# Nanobody variants against a MarR family transcriptional regulator

The target is a MarR family transcriptional regulator from Pseudomonadota.

Target sequence: MNTPCICTDLRRASRKLTEAYDAALESFDINIAQYFLLRTIADHQPVSLTQLGALVDLDRSTIGRNVKVLESRELAHIDIDAGDQRERVVSLTADGRALLRRATPAWDRCQVSVVEKIGAGKIRALRAVLAELGEAIN

Starting nanobody, numbered sequentially along the chain: EVQLVESGGGLVQPGRSLTLSCAASGFYVFFASFGWYRQAPGKQRELVAAIGGGNTNYADSVKGRFTISRDNAKNSIYLQMNSLRPEDTALYYCAALEFGVSFETYWGQGTQVTVSS

Folding the sequences together gives this model.
């Protein structure tokens, strides 16, 4: 049987999509990972670092570093919650909200372009196959 | 529709273990992030363990004692709770968070864990 390596194929596809989304966001000086982080903060703020890490699938130290990059660019702000647990919570700044508003149409156009080029039906089938791989390999 | 069903709670003595289960239906757990939350009487609900695609996060109060895991084949999430303490007594909830889908959290009904002599 001469089946190509499925892992390598998926890695190549993922890199290609990442390049397309990063290119769409380049004029805002963010990449796709930063866009999703900003959007997640916007939708859940004020959000704890622990919760944010879970939402974006990063461990606590990695999410902390990624949010500090946004803070250094004055796009996000980290505060200490006054509650008993003294959790660090994250919110967007006005500049972060404005950047997100400006970048979202570019992200949307890229998303629409990918779906149109592939076809909505094939995208739905792809998601089903990806979920089946996750179930089978567990 | 979307359902999360918790099980495995109960009354146990300090130092013992329990395994909580969360069975999901109506969506693929593969694409979602999950959290186990708990709420003790008179306290705010707190996230104790979370799992994404492969990354986990734990509250400091449970680190080293609790382990969250995912079983994609069974479409389920688990919380292994070891070395239980009276302060772990709470109603435990499973919650699902799916990226890019309105970020709406889906909650189960909860399962009670009581740690008492």
């Amino acid at each position: 049987m001469n089946t190509p390596c499925i892992c390598t194929d998926l890695r190549r596809a993922s890199r290609k999509l990442t390049e397309a989304y990063d290119a769409a966001l380049e004029s805002f000086d963010i990449n796709i990972a930063q866009y999703f982080l900003l959007r997640t903060i916007a939708d859940h703020q004020p959000v704890s670092l622990t919760q944010l890490g879970a939402l974006v699938d990063l461990d606590r130290s990695t999410i902390g570093r990624n949010v500090k990059v946004l803070e250094s660019r004055e796009l996000a702000h980290i505060d200490i919650d006054a509650g008993d647990q003294r959790e660090r919570v994250v919110s967007l700044t006005a500049d972060g909200r404005a950047l997100l508003r400006r970048a979202t149409p570019a992200w949307d156009r890229c998303q629409v372009s990918v779906v149109e080029k592939i076809g909505a039906g094939k995208i739905r089938a792809l998601r089903a196959v990806l979920a089946e791989l996750g179930e089978a390999i567990n | 529709e979307v359902q999360l069903v918790e099980s495995g709670g109960g009354l146990v003595q300090p130092g013992r273990s329990l395994t909580l289960s969360c069975a999901a239906s109506g969506f693929y757990v593969f694409f979602a992030s999950f959290g186990w939350y708990r709420q003790a009487p008179g306290k705010q609900r707190e996230l104790v363990a979370a799992i994404g695609g492969g990354n986990t996060n734990y509250a400091d109060s449970v680190k080293g004692r609790f382990t969250i895991s995912r079983d994609n084949a069974k479409n389920s999430i688990y919380l292994q709770m070891n070395s239980l303490r009276p302060e772990d007594t709470a109603l435990y909830y499973c919650a699902a968070l799916e990226f890019g889908v309105s970020f709406e959290t889906y909650w189960g009904q909860g399962t009670q864990v009581t740690v008492s002599s």

All structures and binding effects described here come from computation rather than experiment.

## The CDR loops and target residues 39–58 and 127–134

The first variant is Y28R+F30M+N55H+F103I. In the starting binder, Y28 rests on target A131, and F30 on target L130, A131 and G134. Binder N55 hydrogen-bonds to target D57 and touches L58, while F103 lies against target R39 and D43. Computed binding goes down sharply, and the starting sequence remains the working design. The variant cannot be placed reliably on the target. Losing three aromatic side chains may matter, but no single change can be blamed.

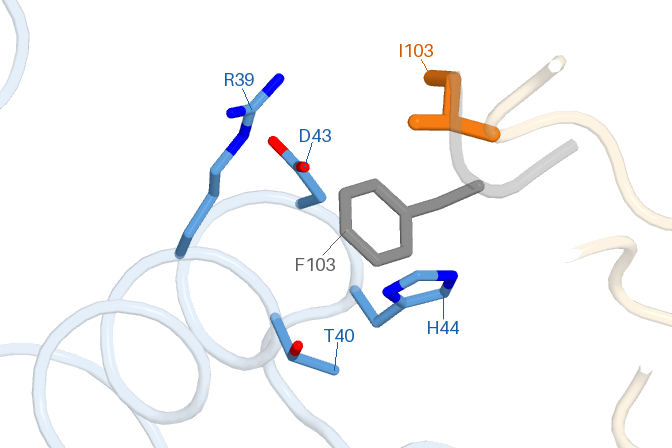
F103I overlaid on the earlier pose near target R39, T40, D43 and H44, with the old side chain gray, the new one orange and target residues blue. Each close-up shows one of several predicted models, with close polar atoms joined by dashes; the text follows the consensus of the predictions, so the two can differ.

N57K replaces a CDR2 asparagine that touches target T50. The predicted effect is strongly negative, and the change is dropped. No dependable pose emerges, though a long, positively charged side chain may be hard to accommodate with target R60 nearby.

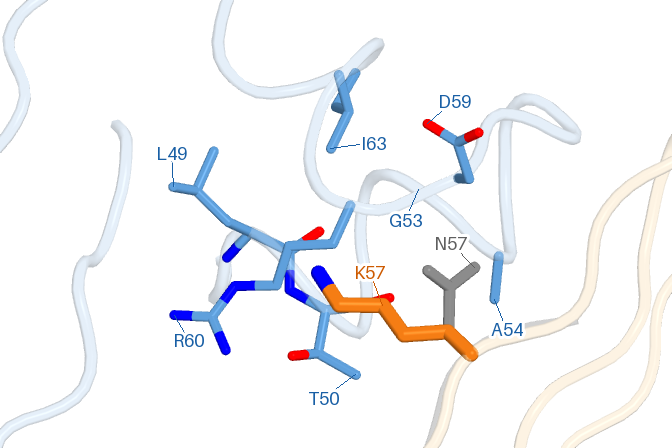
N57K overlaid on the earlier pose, near target T50, A54, D59 and R60.

F31Y+G53R+G54M+N55Y alters two loops. Binder F31 sits against target R127, L130 and A131, while G53, G54 and N55 all hydrogen-bond through their backbones to target D57. The variant scores below the working design and is set aside. Its binding geometry is uncertain, and the effect of added bulk in CDR2 cannot be separated from that of the new hydroxyl at position 31.

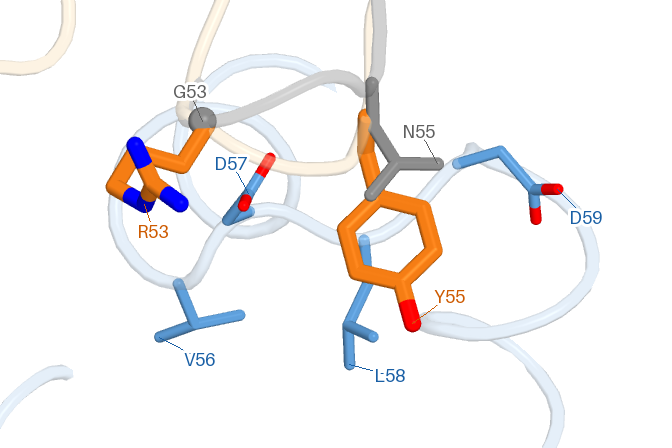
N55Y and G53R overlaid on the earlier pose, beside target V56, D57, L58 and D59.

F103N removes the CDR3 ring that lies against target R39 and D43. It is predicted to diminish binding greatly, so F103 stays. The complex is too uncertain to assign new contacts, but a small polar amide probably cannot replace the broad nonpolar surface of phenylalanine.

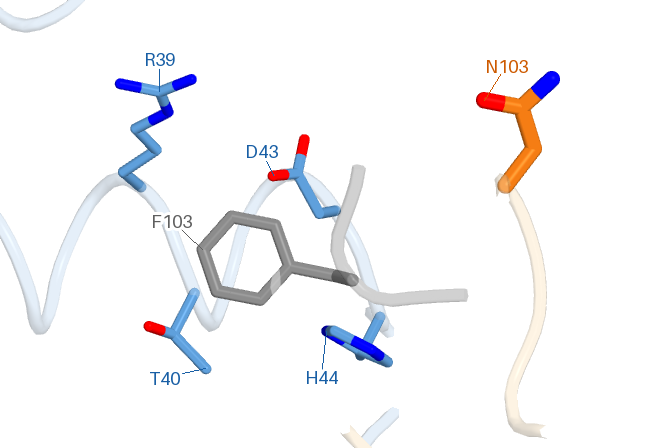
F103N overlaid on the earlier pose, with target R39, T40, D43 and H44.

N57Y returns to the binder asparagine beside target T50. Computed binding goes up, and this variant becomes the working design. Y57 contacts both target T50 and Q51 and hydrogen-bonds to Q51, while binder F103 gains contact with target F36. An uncharged side chain with more nonpolar surface may suit this helix better than asparagine or lysine does.

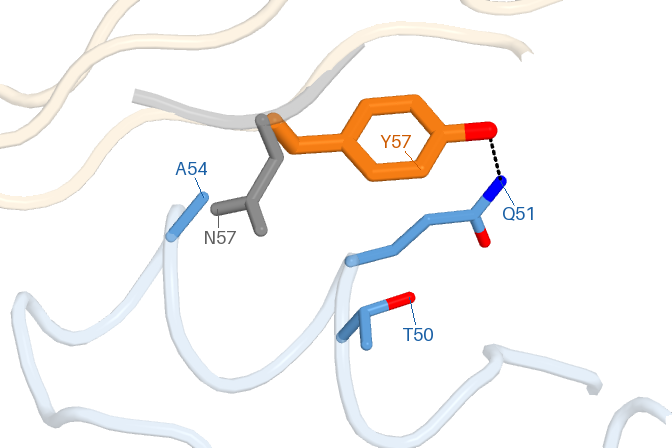
N57Y beside target T50, Q51 and A54, with the old binder overlaid on the new pose.

## CDR3 near target H44, L55 and W107

L97I moves the branch point of a side chain that only grazes target H44 and L55 in the working design. Predicted binding is essentially unchanged, and L97 is retained. Isoleucine fits more closely against both residues, and binder S102 gains a backbone hydrogen bond to target R39. These added contacts bring no evident benefit, which suggests that either aliphatic residue serves here.

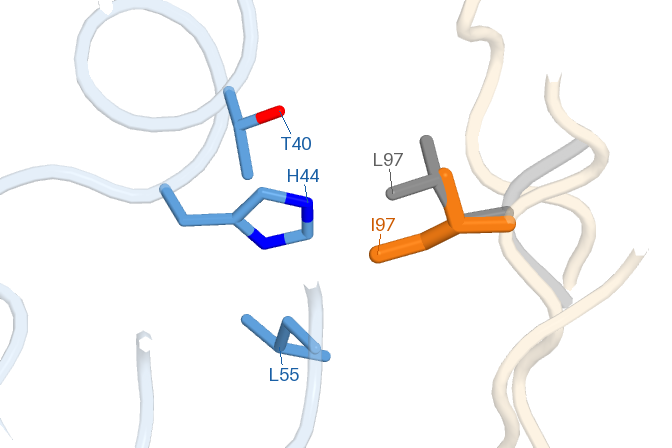
L97I with target T40, H44 and L55.

V101W enlarges a CDR3 residue that rests on target W107. The predicted effect is neutral, and the change is not adopted. The new tryptophan only brushes target W107 and R127, and binder F30 loses contact with target L130. The larger ring apparently finds no pocket to fill.

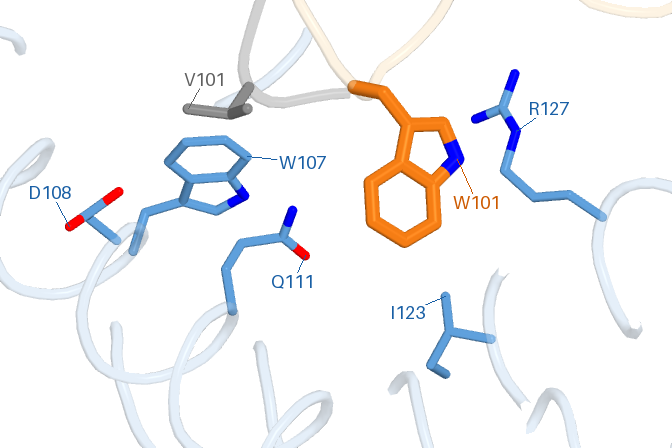
V101W among target W107, D108, Q111, I123 and R127.

## CDR2 and its neighboring loops around target residues 50–58

N55D puts an acid in place of the binder amide that hydrogen-bonds to the side chain and backbone of target D57 and touches L58. The variant scores far below the working design and is discarded. It has no reliable pose. Because aspartate is nearly the same shape as asparagine, the likely cause is chemical: a hydrogen-bond donor becomes a negative charge next to the target's carboxylate.

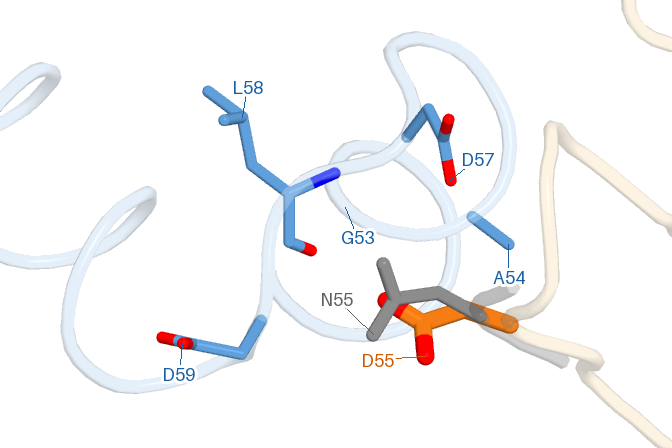
N55D near target A54, D57, L58 and D59.

Y57A trims away the ring that contacts target T50 and Q51, along with its hydrogen bond to Q51. The change is predicted to boost binding and enters the working design. Alanine still touches both residues. Binder Y37 gains a hydrogen bond to target H44, the backbone of binder L47 gains one to target Q51, and binder Y28 reaches target R127. In exchange, binder F30 leaves target L130, and binder N55 loses its backbone-mediated bonds with target D57. A small, uncharged residue may let the nanobody settle so that its framework engages the target more fully.

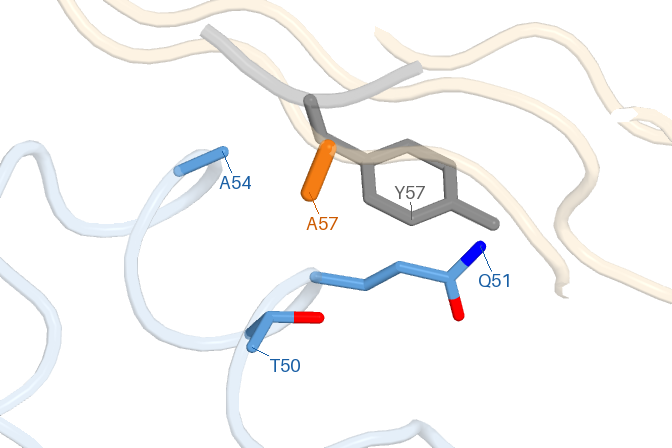
Y57A with target T50, Q51 and A54.

F30K+F31Q+G52N+N55L spans CDR1 and CDR2. Binder F30 touches target A131 and G134, and F31 touches target R127, L130 and A131. Binder G52 shares a backbone hydrogen bond with target A54, while N55 touches A54 and hydrogen-bonds to target D57. Computed binding goes down steeply, and none of the changes is kept. No trustworthy pose is available. Polar side chains plausibly suit the nonpolar helix face less well than two phenyl rings, although the CDR2 changes may also contribute.

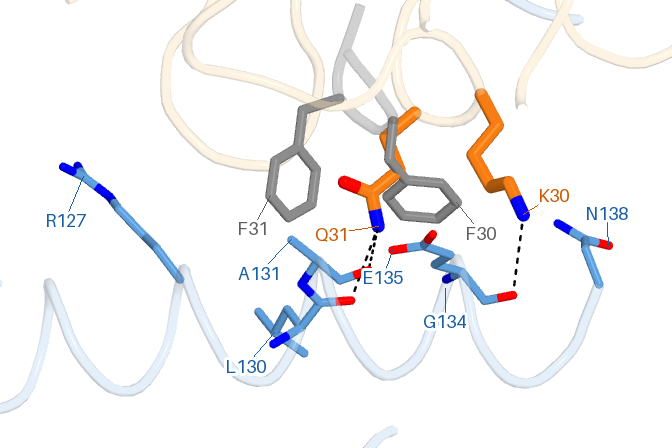
F30K and F31Q near target R127, L130, A131, G134 and E135.

## The loops at target R39, D43, D57 and E135

G53N+G54R+S102G+E104K combines CDR2 and CDR3 changes. Binder G53 and G54 hydrogen-bond to target D57 through their backbones. Binder S102 makes only glancing contact with target R39, W107 and Q111, as E104 does with R39. The predicted effect is positive, and all four changes are carried forward.

N53 and R54 preserve the backbone bonds, although binder N55 loses its remaining hydrogen bond to target D57. G102 forms a backbone hydrogen bond to target R39, and K104 lightly touches target D43. Added positive charge may complement the acidic D43 and D57, and glycine may help CDR3 approach R39, but the individual contributions are unresolved.

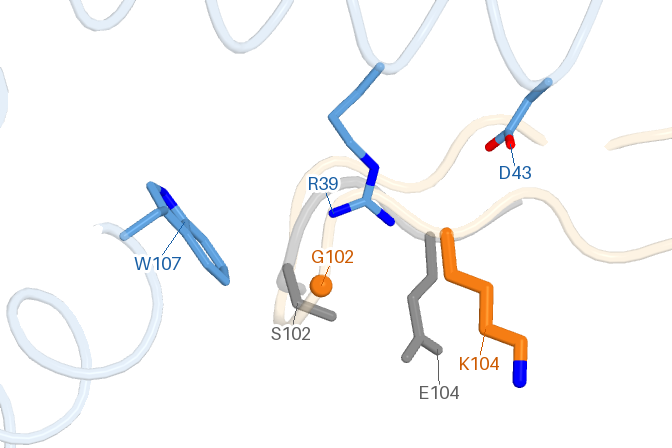
S102G and E104K with target R39, D43 and W107.

T105K replaces a CDR3 threonine that hydrogen-bonds to target D43 and H44 and sits against D43. It is predicted to diminish binding, so T105 stays. Lysine makes only marginal contact with either residue, and binder L97 loses contact with target F36. A short hydroxyl-bearing side chain seems to offer a fit that a flexible positive charge cannot match, even beside an aspartate.

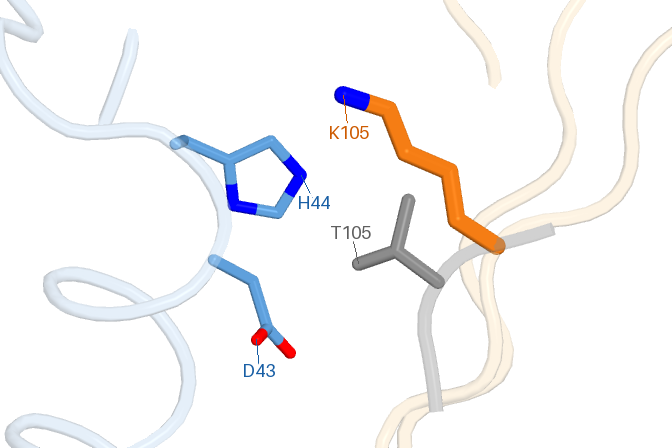
T105K beside target D43 and H44.

F30R exchanges the CDR1 ring that now lies on target A131, G134 and E135 for a charged side chain. The variant scores far below the working design and is not kept. R30 still touches A131 and E135 and forms a salt bridge with E135, but it no longer covers G134. Binder Y28 also loses target R127 and A128, and binder R54 loses its backbone bond to target D57. The salt bridge apparently cannot make up for a ring lying over the flat alanine and glycine surface, or for the disturbance elsewhere.

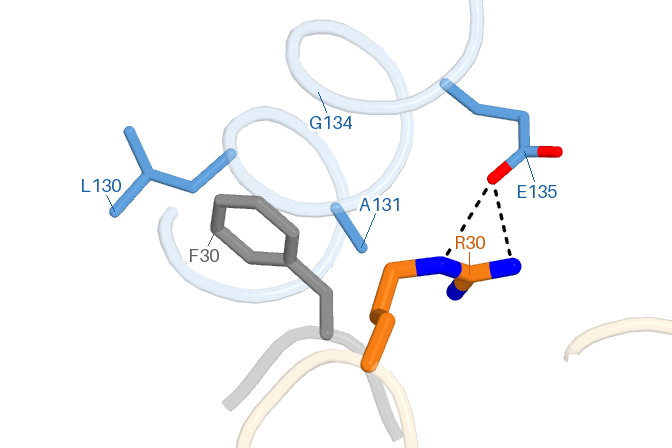
F30R with target L130, A131, G134 and E135.

## The CDR3 tip and the base of CDR1

V101S puts a small polar residue in place of a valine that now only skims target W107. Computed binding goes up, and S101 joins the working design. Serine lightly touches target R39 and W107, and binder F103 gains contact with target V56. Binder F30 loses target A131, and binder L97 and F99 lose target F36. The contacts do not clearly explain the gain, though serine may be better suited to a position that buries little surface against the target.

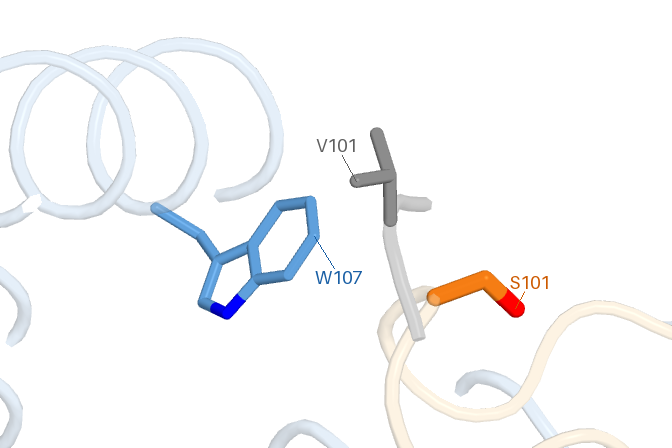
V101S beside target W107.

G102V adds a branched side chain where the binder backbone hydrogen-bonds to target R39. The predicted effect is negative, and G102 is retained. Valine keeps that bond and adds contact with target W107. The contacts of binder F30, L97 and F99 lost with V101S return, while F103 loses target V56. Valine may restrict the loop to a less favorable shape despite the added contacts.

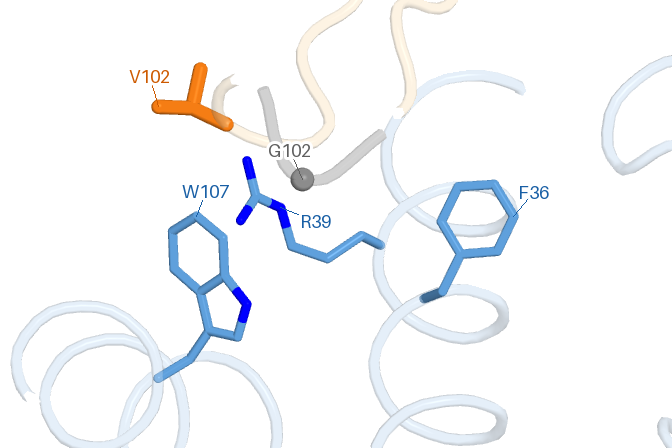
G102V with target F36, R39 and W107.

F34V shrinks a CDR1 residue that scarcely reaches target L55. It is predicted to diminish binding severely, and F34 stays. V34 has no consistent target contact. Binder F30 and N72 lose interactions with target E135, and Y37 no longer lies against target H44. Meanwhile binder F30, F99 and F103 gain contacts with target A131, F36 and R39, respectively. Such widespread shifts suggest that F34 supports the nanobody's own structure and thereby positions its loops.

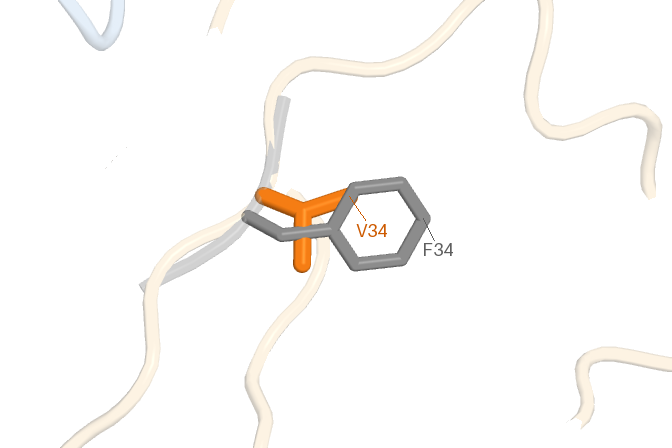
F34V, with no target residue close enough to be drawn.

## The interface as a whole

The best design carries G53N+G54R+N57A+V101S+S102G+E104K, and its predicted binding is far above that of the starting nanobody.

Final sequence: EVQLVESGGGLVQPGRSLTLSCAASGFYVFFASFGWYRQAPGKQRELVAAIGNRNTAYADSVKGRFTISRDNAKNSIYLQMNSLRPEDTALYYCAALEFGSGFKTYWGQGTQVTVSS

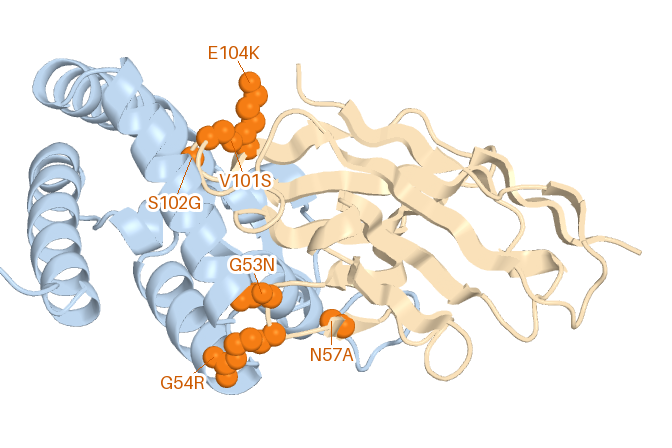
The final complex, with the target pale blue, the binder pale orange and side chains that differ from the start shown as orange spheres.

The modelled interface is confident and uses all three CDRs and part of the framework. In CDR1, the predictions favor keeping the aromatic Y28, F30 and F31 against the target helix from R127 to E135, although only F30 is tested alone. They also favor F34, probably as internal support.

In CDR2, the backbones of residues 53 and 54 bond to target D57, and neither needs to be glycine. The predictions favor neutral asparagine over aspartate at binder position 55. At binder position 57, facing target T50 and Q51, alanine is preferred to tyrosine, and both to asparagine. Framework residues Y37, L47 and N72 add hydrogen bonds to target H44, Q51 and E135, respectively.

In CDR3, the predictions favor leucine or isoleucine at 97 near target L55, serine at 101, and glycine at 102 with its backbone bonded to target R39. They also favor phenylalanine at 103 against target F36 and V56, and threonine at 105 bonded to target D43 and H44. Binder E98 forms a salt bridge with target R127 but is never varied.

The changes to avoid, according to the predictions, are replacing the rings at binder positions 30, 34 or 103 with charged or much smaller residues, placing an acid at 55, placing lysine at 57 or 105, and adding a branched side chain at 102.